Side-chain variants of an antibody Fv against FlgB

The target was the flagellar basal body rod protein FlgB from Alphaproteobacteria: MSSFSSIVALKALDGLTSRSVVTAENIANAGTANYRPRRVSFEQALATAAGQGARAVAAVEPSIEASNDLQVRLDLEMSTASSTQLRYAALIEVLNRQAQLRALSIKGSL

The starting Fv, numbered sequentially along each chain, was: VH: QVQLQESGPGLVKPSQTLSLTCSFSGFSLSLHTMTVGWIRQPSGKGLEWLAHINPFNIQFYNPSLKSRLTISKDTSKNQVSLKITSVTAADTAVYFCARDDFSDKPKSSWGQGTLVTVSS VL: DIQMTQSTSSLSASVGDRVTITCRASQSLDDYLNWYQQKPGKAVKLLIYWADERASGVPSRFSGSGSGTDYTLTISSLQQEDFATYFCQQDDFLGFTFGQGTKLEIK

Folding the sequences together gives this model.
Amino acid sequence: MSSFSSIVALKALDGLTSRSVVTAENIANAGTANYRPRRVSFEQALATAAGQGARAVAAVEPSIEASNDLQVRLDLEMSTASSTQLRYAALIEVLNRQAQLRALSIKGSL
Amino acid sequence: QVQLQESGPGLVKPSQTLSLTCSFSGFSLSLHTMTVGWIRQPSGKGLEWLAHINPFNIQFYNPSLKSRLTISKDTSKNQVSLKITSVTAADTAVYFCARDDFSDKPKSSWGQGTLVTVSS
Amino acid sequence: DIQMTQSTSSLSASVGDRVTITCRASQSLDDYLNWYQQKPGKAVKLLIYWADERASGVPSRFSGSGSGTDYTLTISSLQQEDFATYFCQQDDFLGFTFGQGTKLEIK
């Protein structure tokens, strides 16, 4: 496992955190007339940056933009919140395993 | 502007646990791209990384010391702590906390350091 | 784990000299290598990040270069305030490793 995959995972966690916050804000405004929910995007920027190298990955920041929707669709926001948490937990587990493996000095001990 | 301040006991007896605290001002530990770590320097010697904790609460330890180290973050107090068990004279050093981020333009800051002496 | 080697522990030079400090990694890095300056009684200062980028406020006489396993810090025209110890450091986002340091003494 390389330091490159670690920085990609860390930047993805940053994007997922941003999406979690923005999704919670959308849900809090579900009853607000003419509220335009915001969307977080980062996955395409990360994929593009990954083809360029670790420094390009380190520069990626989540993009937050108002959608064209004129109201909050609570079913979509709750689905987004759930999938965001699942992806977050999965990446945390991957990084925790990497940290544990580094601390054990892996030499044929698998 | 981020400021870091180490705090420690100054003197610790052999075999005891050394506890260190890094306090921050100028940002919140509950955010974002900042990693906080501990580095030590024995008198007249080089820098040795001990541990760090990232904003996602993942801990990383120097493998040569890992069994003796515990790093933790308390976001409510805006503090990061390090414990080193079973200290010996070899643990006498200046201890620094430092922050960094995982960006293309990192903003690294170090504290001034705190001397810890292990002596009977 | 990654080992960082600075083969020169001490280096003497005169004001105005060009000084090069080297650092070798035991494995290829993704250019996430930093250089730090340590002066007695002062906080450690980041000079160079990503192998070749100067940190904010660092004079232009400092430059970094290298890739893979071999990295250098160059001071193009040494000044009296550049007397310090210089450390390379790798950051693979899973841990940090410092070189042993190179003490730069001005004649």

Every structure and outcome described here came from computation, and none was measured in an experiment.

The first mutant combined heavy F60Y/D104S with light G95P. Heavy Phe60 in CDR-H2 had rested on target Ala99, heavy Asp104 in CDR-H3 had met target Ala58 and Ala59, and light Gly95 in CDR-L3 had grazed target Arg102. Introducing the three mutations was predicted to lower binding greatly. The complex could not be modelled reliably, and this mutant alone did not show which change was responsible.

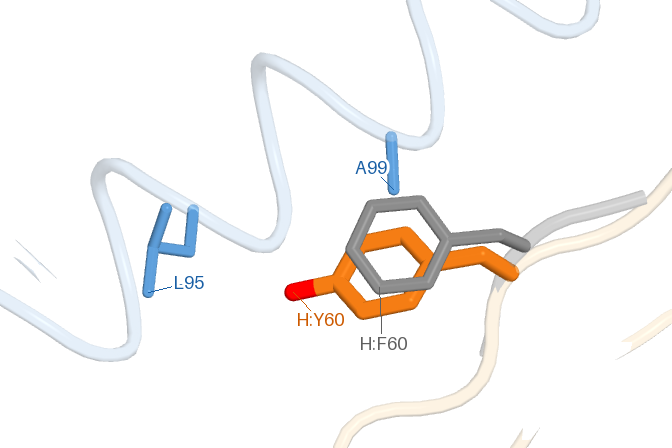
Heavy F60Y is overlaid on the earlier pose, with the old side chain gray, the new one orange, and target Leu95 and Ala99 blue. The close-ups each come from a single predicted structure, whose polar contacts are dashed; the text follows the consensus of the predictions, so the two can differ.

Heavy L31R replaced a CDR-H1 leucine that had no steady contact with FlgB. Predicted binding surpassed that of the starting Fv, and this mutant became the working design. The arginine found no steady partner either. Light Phe93 gained a contact with target Ser6, but the contacts did not clearly explain the improvement.

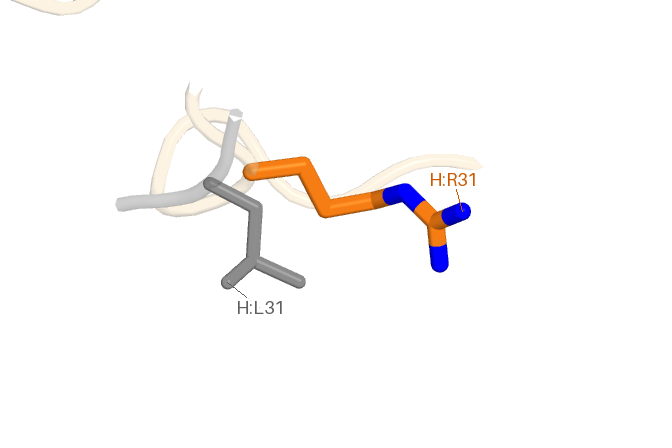
Heavy L31R is shown with no target residue near enough to draw.

Heavy H32P/F102E was tried together with light Y32S. Heavy His32 in CDR-H1 had brushed target Asp14, heavy Phe102 in CDR-H3 had packed against target Ile7, Leu10 and Lys11, and light Tyr32 in CDR-L1 had made no lasting contact. For predicted binding, the combination was severely detrimental, and no dependable pose emerged. Placing a carboxylate against a largely nonpolar helix face was a plausible cause, though its effect could not be separated from the other two.

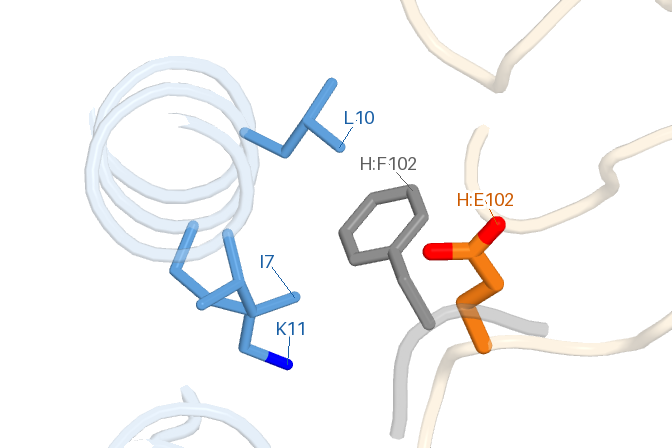
Heavy F102E is overlaid on the earlier pose beside target Ile7, Leu10 and Lys11.

Light G95P was then made alone, at the glycine that skimmed target Arg102. It left the predicted hold on FlgB far looser, with no credible binding geometry. Proline probably restricted a CDR-L3 backbone that needed the freedom of glycine. This mutation could by itself have accounted for the outcome of the first mutant.

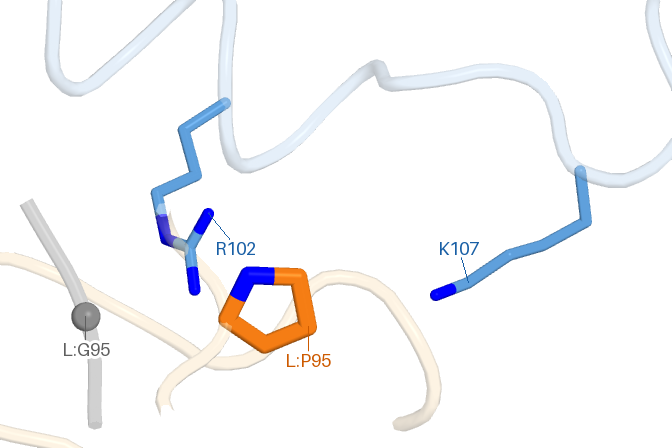
Light G95P is overlaid on the earlier pose near target Arg102 and Lys107.

Light W50E changed a CDR-L2 tryptophan that lay across target Ala54, Arg55 and Ala58. The computed verdict was much worse, and the Fv could not be placed with confidence. Although glutamate might pair with the arginine, it presumably could not replace a broad ring covering two alanines.

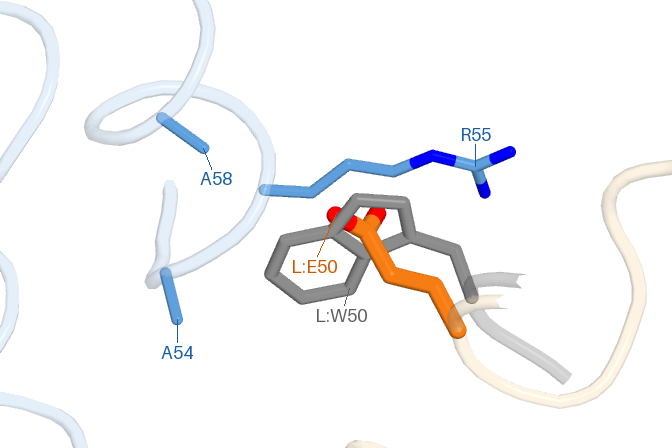
Light W50E is overlaid on the earlier pose against target Ala54, Arg55 and Ala58.

Light L94I altered the CDR-L3 leucine that touched target Gln98 and Arg102. The mutant was predicted to engage FlgB about as tightly as the working design, and it was not carried forward. Isoleucine kept only the contact with target Arg102, while light Phe93 lost its contact with target Ser3. The site apparently tolerated different branching in an aliphatic side chain of the same size.

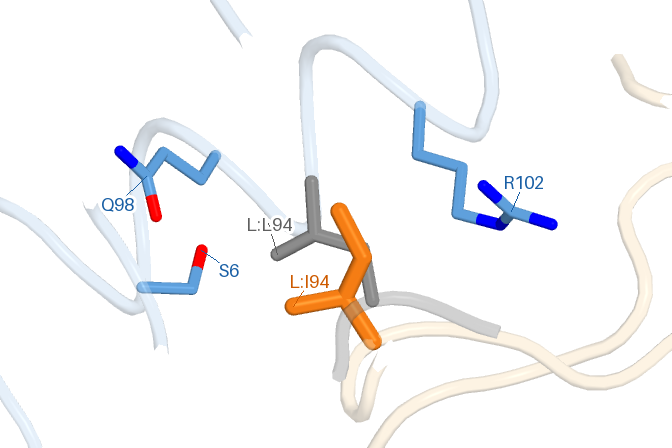
Light L94I is shown with target Ser6, Gln98 and Arg102.

Light W50D returned to the tryptophan covering target Ala54, Arg55 and Ala58. Introducing aspartate lowered predicted binding sharply and gave no trustworthy pose. The two acidic replacements together suggested that packing surface mattered more here than a charge complementary to the arginine.

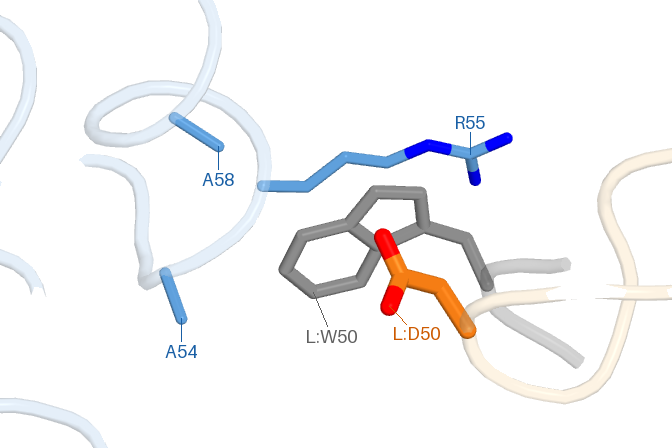
Light W50D is overlaid on the earlier pose against target Ala54, Arg55 and Ala58.

Light F93Y added a hydroxyl to the CDR-L3 ring seated among target Ser3, Ser6, Ile7 and Leu10. Predicted binding trailed far behind that of the working design, and the arrangement of the complex was uncertain. The site probably lacked either room for the hydroxyl or a partner to compensate for burying it.

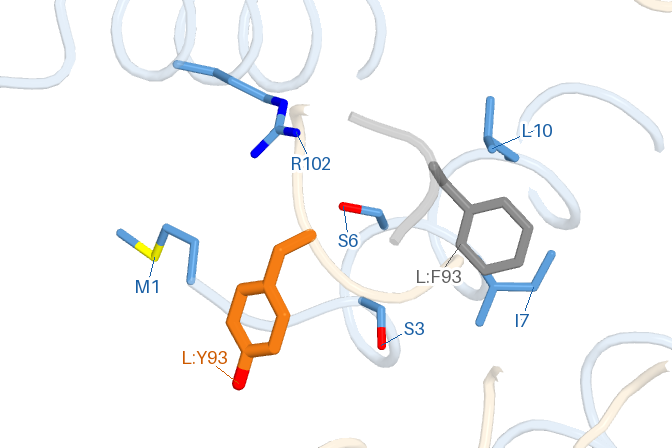
Light F93Y is overlaid on the earlier pose among target Ser3, Ser6, Ile7 and Leu10.

Light Y32L replaced the CDR-L1 tyrosine that had no consistent partner on FlgB. In terms of predicted binding it was beneficial, and it entered the working design. The leucine packed against target Ser3, a contact that light Phe93 gave up. A smaller nonpolar side chain may have fitted more easily beside the target's N-terminal segment.

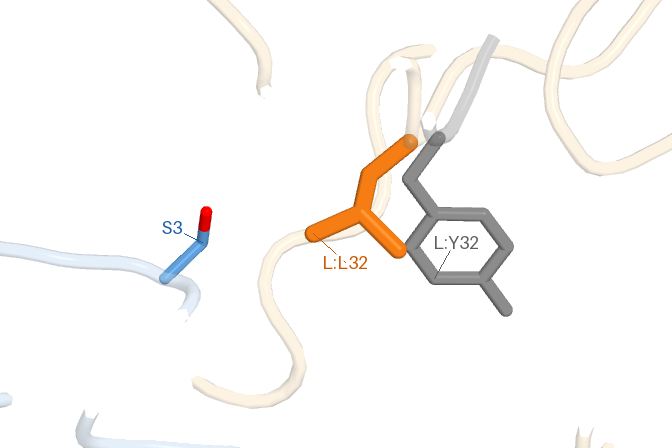
Light Y32L is shown beside target Ser3.

Light L94H changed a leucine that now rested on target Gln98. It left the modelled hold looser than that of the working design. Histidine touched target Gln98 and Arg102 and formed a hydrogen bond with target Ser6. These added contacts perhaps did not repay the cost of removing a polar ring from water.

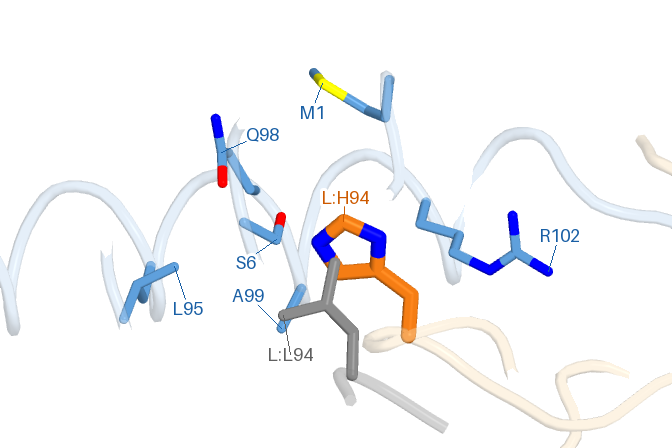
Light L94H is shown with nearby target residues, including Ser6, Gln98 and Arg102.

Light D92P removed a CDR-L3 aspartate that packed against target Ser3 and Arg102 and formed a salt bridge with the latter. The prediction was far worse. Proline made no steady contact, and the Fv shifted on the target. Among other changes, heavy Phe102 parted from target Ile7 and heavy Asp104 from target Ala58. Both the missing charge pair and a constrained backbone could have contributed.

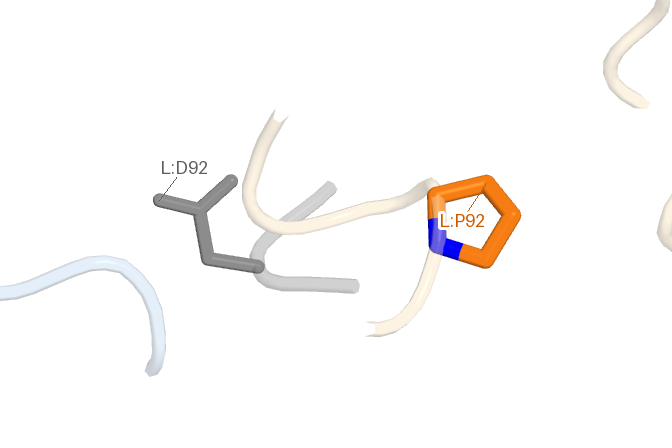
Light D92P is shown with the old binder overlaid on the new pose and no target residue near enough to draw.

Light F93S removed the ring that lay on target Ile7 and Leu10. This mutant was expected to engage FlgB much less tightly than the working design. Serine only grazed target Ser6, Ile7 and Leu10. Light Leu32 gained contacts with target Ile7 and Ala54, but these apparently could not make up for the lost hydrophobic surface.

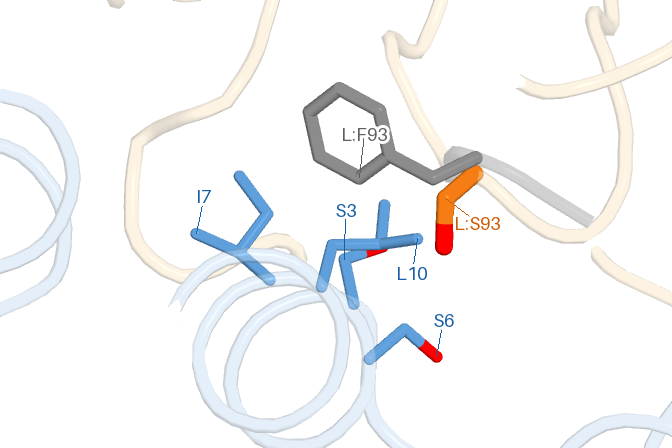
Light F93S is shown with target Ser3, Ser6, Ile7 and Leu10.

Light L94F enlarged the leucine next to target Gln98. Introducing phenylalanine reduced computed binding greatly. The ring reached target Gln98, Ala99 and Arg102, but contacts elsewhere rearranged, with heavy Ile58 leaving target Ile92 and heavy Pro63 leaving target Ala103. Taken with the isoleucine and histidine mutants, this suggested a site suited to aliphatic side chains and poorly shaped for rings.

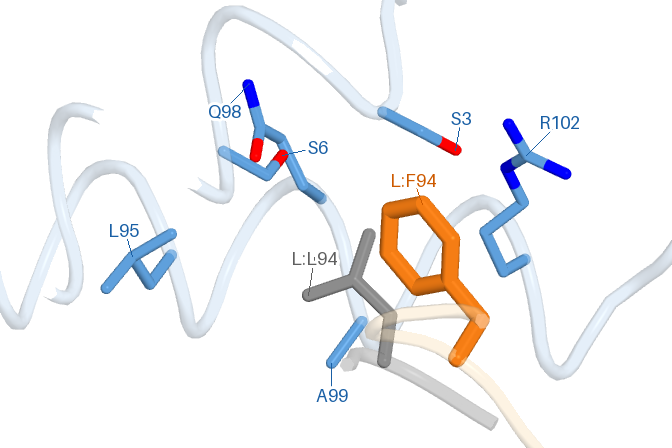
Light L94F is shown with nearby target residues, including Gln98, Ala99 and Arg102.

Light F93R put a charged side chain in place of the ring on target Ile7 and Leu10. Predicted binding fell far short of the working design's, and no reliable complex was obtained. Tyrosine, serine and arginine had all fared badly, which pointed to a need for a fully nonpolar group of about phenylalanine's size.

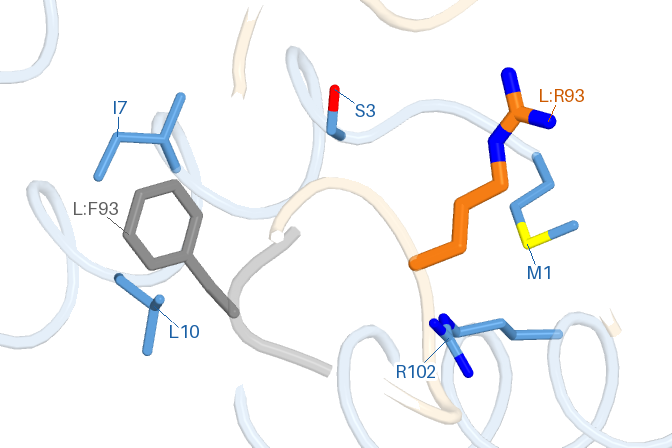
Light F93R is overlaid on the earlier pose near target Ser3, Ile7, Leu10 and Arg102.

Heavy D104S was next combined with light R54L/D91L. Heavy Asp104 had packed against target Ala58 and Ala59 and shared a backbone hydrogen bond with the former. Neither light Arg54 in CDR-L2 nor light Asp91 in CDR-L3 had steadily touched FlgB. The set was beneficial for predicted binding, and all three mutations joined the working design.

The new side chains did little directly. Heavy Ser104 brushed the two alanines, light Leu91 grazed target Ile7, and light Leu54 had no regular contact. Elsewhere, heavy Arg31 gained a salt bridge to target Glu61 and packing against target Asp14, and heavy His32 reached target Leu10. Heavy Phe56 withdrew from target Leu10, Leu13 and Asp14. Closer engagement of CDR-H1 may have produced the gain, but no single mutation could be credited.

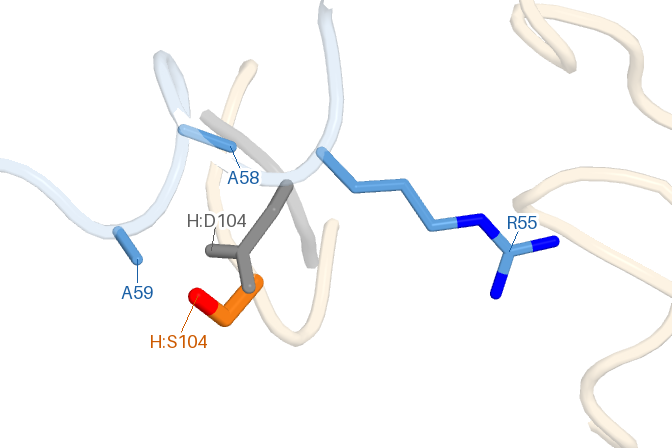
Heavy D104S is shown with target Arg55, Ala58 and Ala59.

Light D30M replaced a CDR-L1 aspartate that lay against target Gly53 and Ala54 and formed a hydrogen bond to the alanine's backbone. It left the predicted hold much looser. Methionine touched target Phe4 and Ala54 but lacked the hydrogen bond. The recently gained CDR-H1 contacts disappeared, and heavy Phe56 settled on target Leu10, Leu13 and Tyr88. The aspartate may therefore have helped to orient the whole Fv.

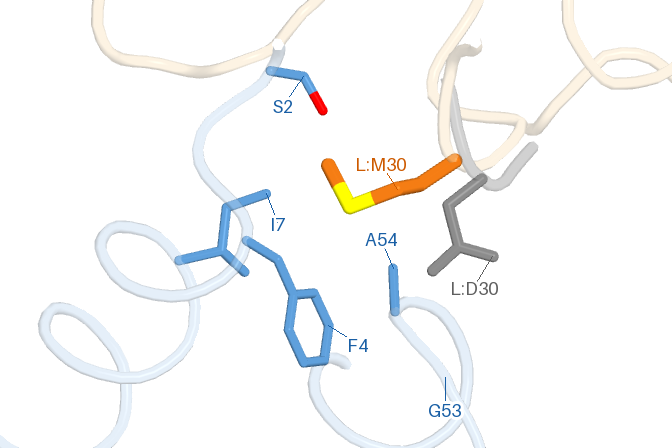
Light D30M is shown with nearby target residues, including Phe4, Gly53 and Ala54.

Heavy F60Y was made alone, at a phenylalanine that now packed against target Leu10. The computed result was worse than for the working design. Tyrosine lay on target Ala99 instead, the same CDR-H1 contacts were lost, and heavy Phe56 again moved onto target Leu10, Leu13 and Tyr88. The hydroxyl probably made the ring a poorer partner for the leucine.

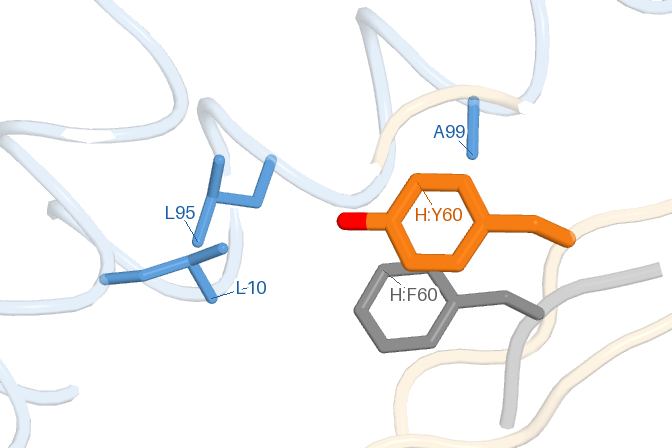
Heavy F60Y is shown with target Leu10, Leu95 and Ala99.

The best design overall carried heavy L31R/D104S and light Y32L/R54L/D91L. It was predicted to bind far better than the starting Fv, and its interface was modelled with confidence. Its sequence was: VH: QVQLQESGPGLVKPSQTLSLTCSFSGFSLSRHTMTVGWIRQPSGKGLEWLAHINPFNIQFYNPSLKSRLTISKDTSKNQVSLKITSVTAADTAVYFCARDDFSSKPKSSWGQGTLVTVSS VL: DIQMTQSTSSLSASVGDRVTITCRASQSLDDLLNWYQQKPGKAVKLLIYWADELASGVPSRFSGSGSGTDYTLTISSLQQEDFATYFCQQLDFLGFTFGQGTKLEIK

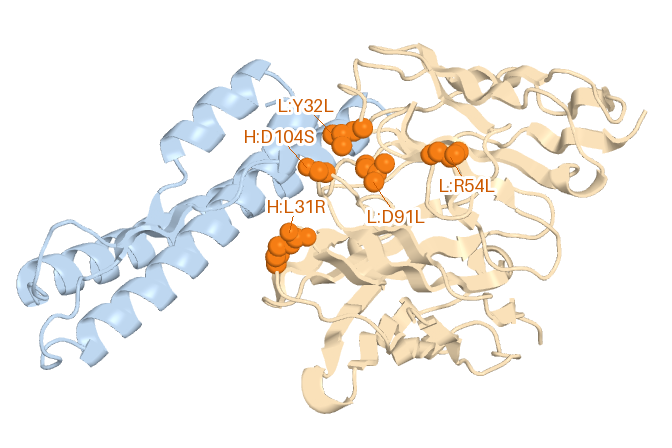
The final complex is shown with FlgB pale blue, the Fv pale orange, and side chains that differ from the start as orange spheres.

The predictions favored a binder that covered target Ile7 and Leu10 with nonpolar rings, supplied by light Phe93 and heavy Phe60, along with heavy Phe102, which was changed only in combination. They also favored a broad ring, light Trp50, over target Ala54, Arg55 and Ala58. Aliphatic side chains did best at two other light positions, with leucine at 32 and leucine or isoleucine at 94.

Around this packing, the preferred polar anchors were light Asp30 at the backbone of target Ala54 and light Asp92 at target Arg102. The final model also paired heavy Arg31 with target Glu61, and light Asp31, Asp52 and Glu53 with target Arg55, although those acids were never varied. The predictions argued against proline at light 92 or 95, rings at light 94, acids at light 50, methionine at light 30, and even an added hydroxyl on light Phe93 or heavy Phe60.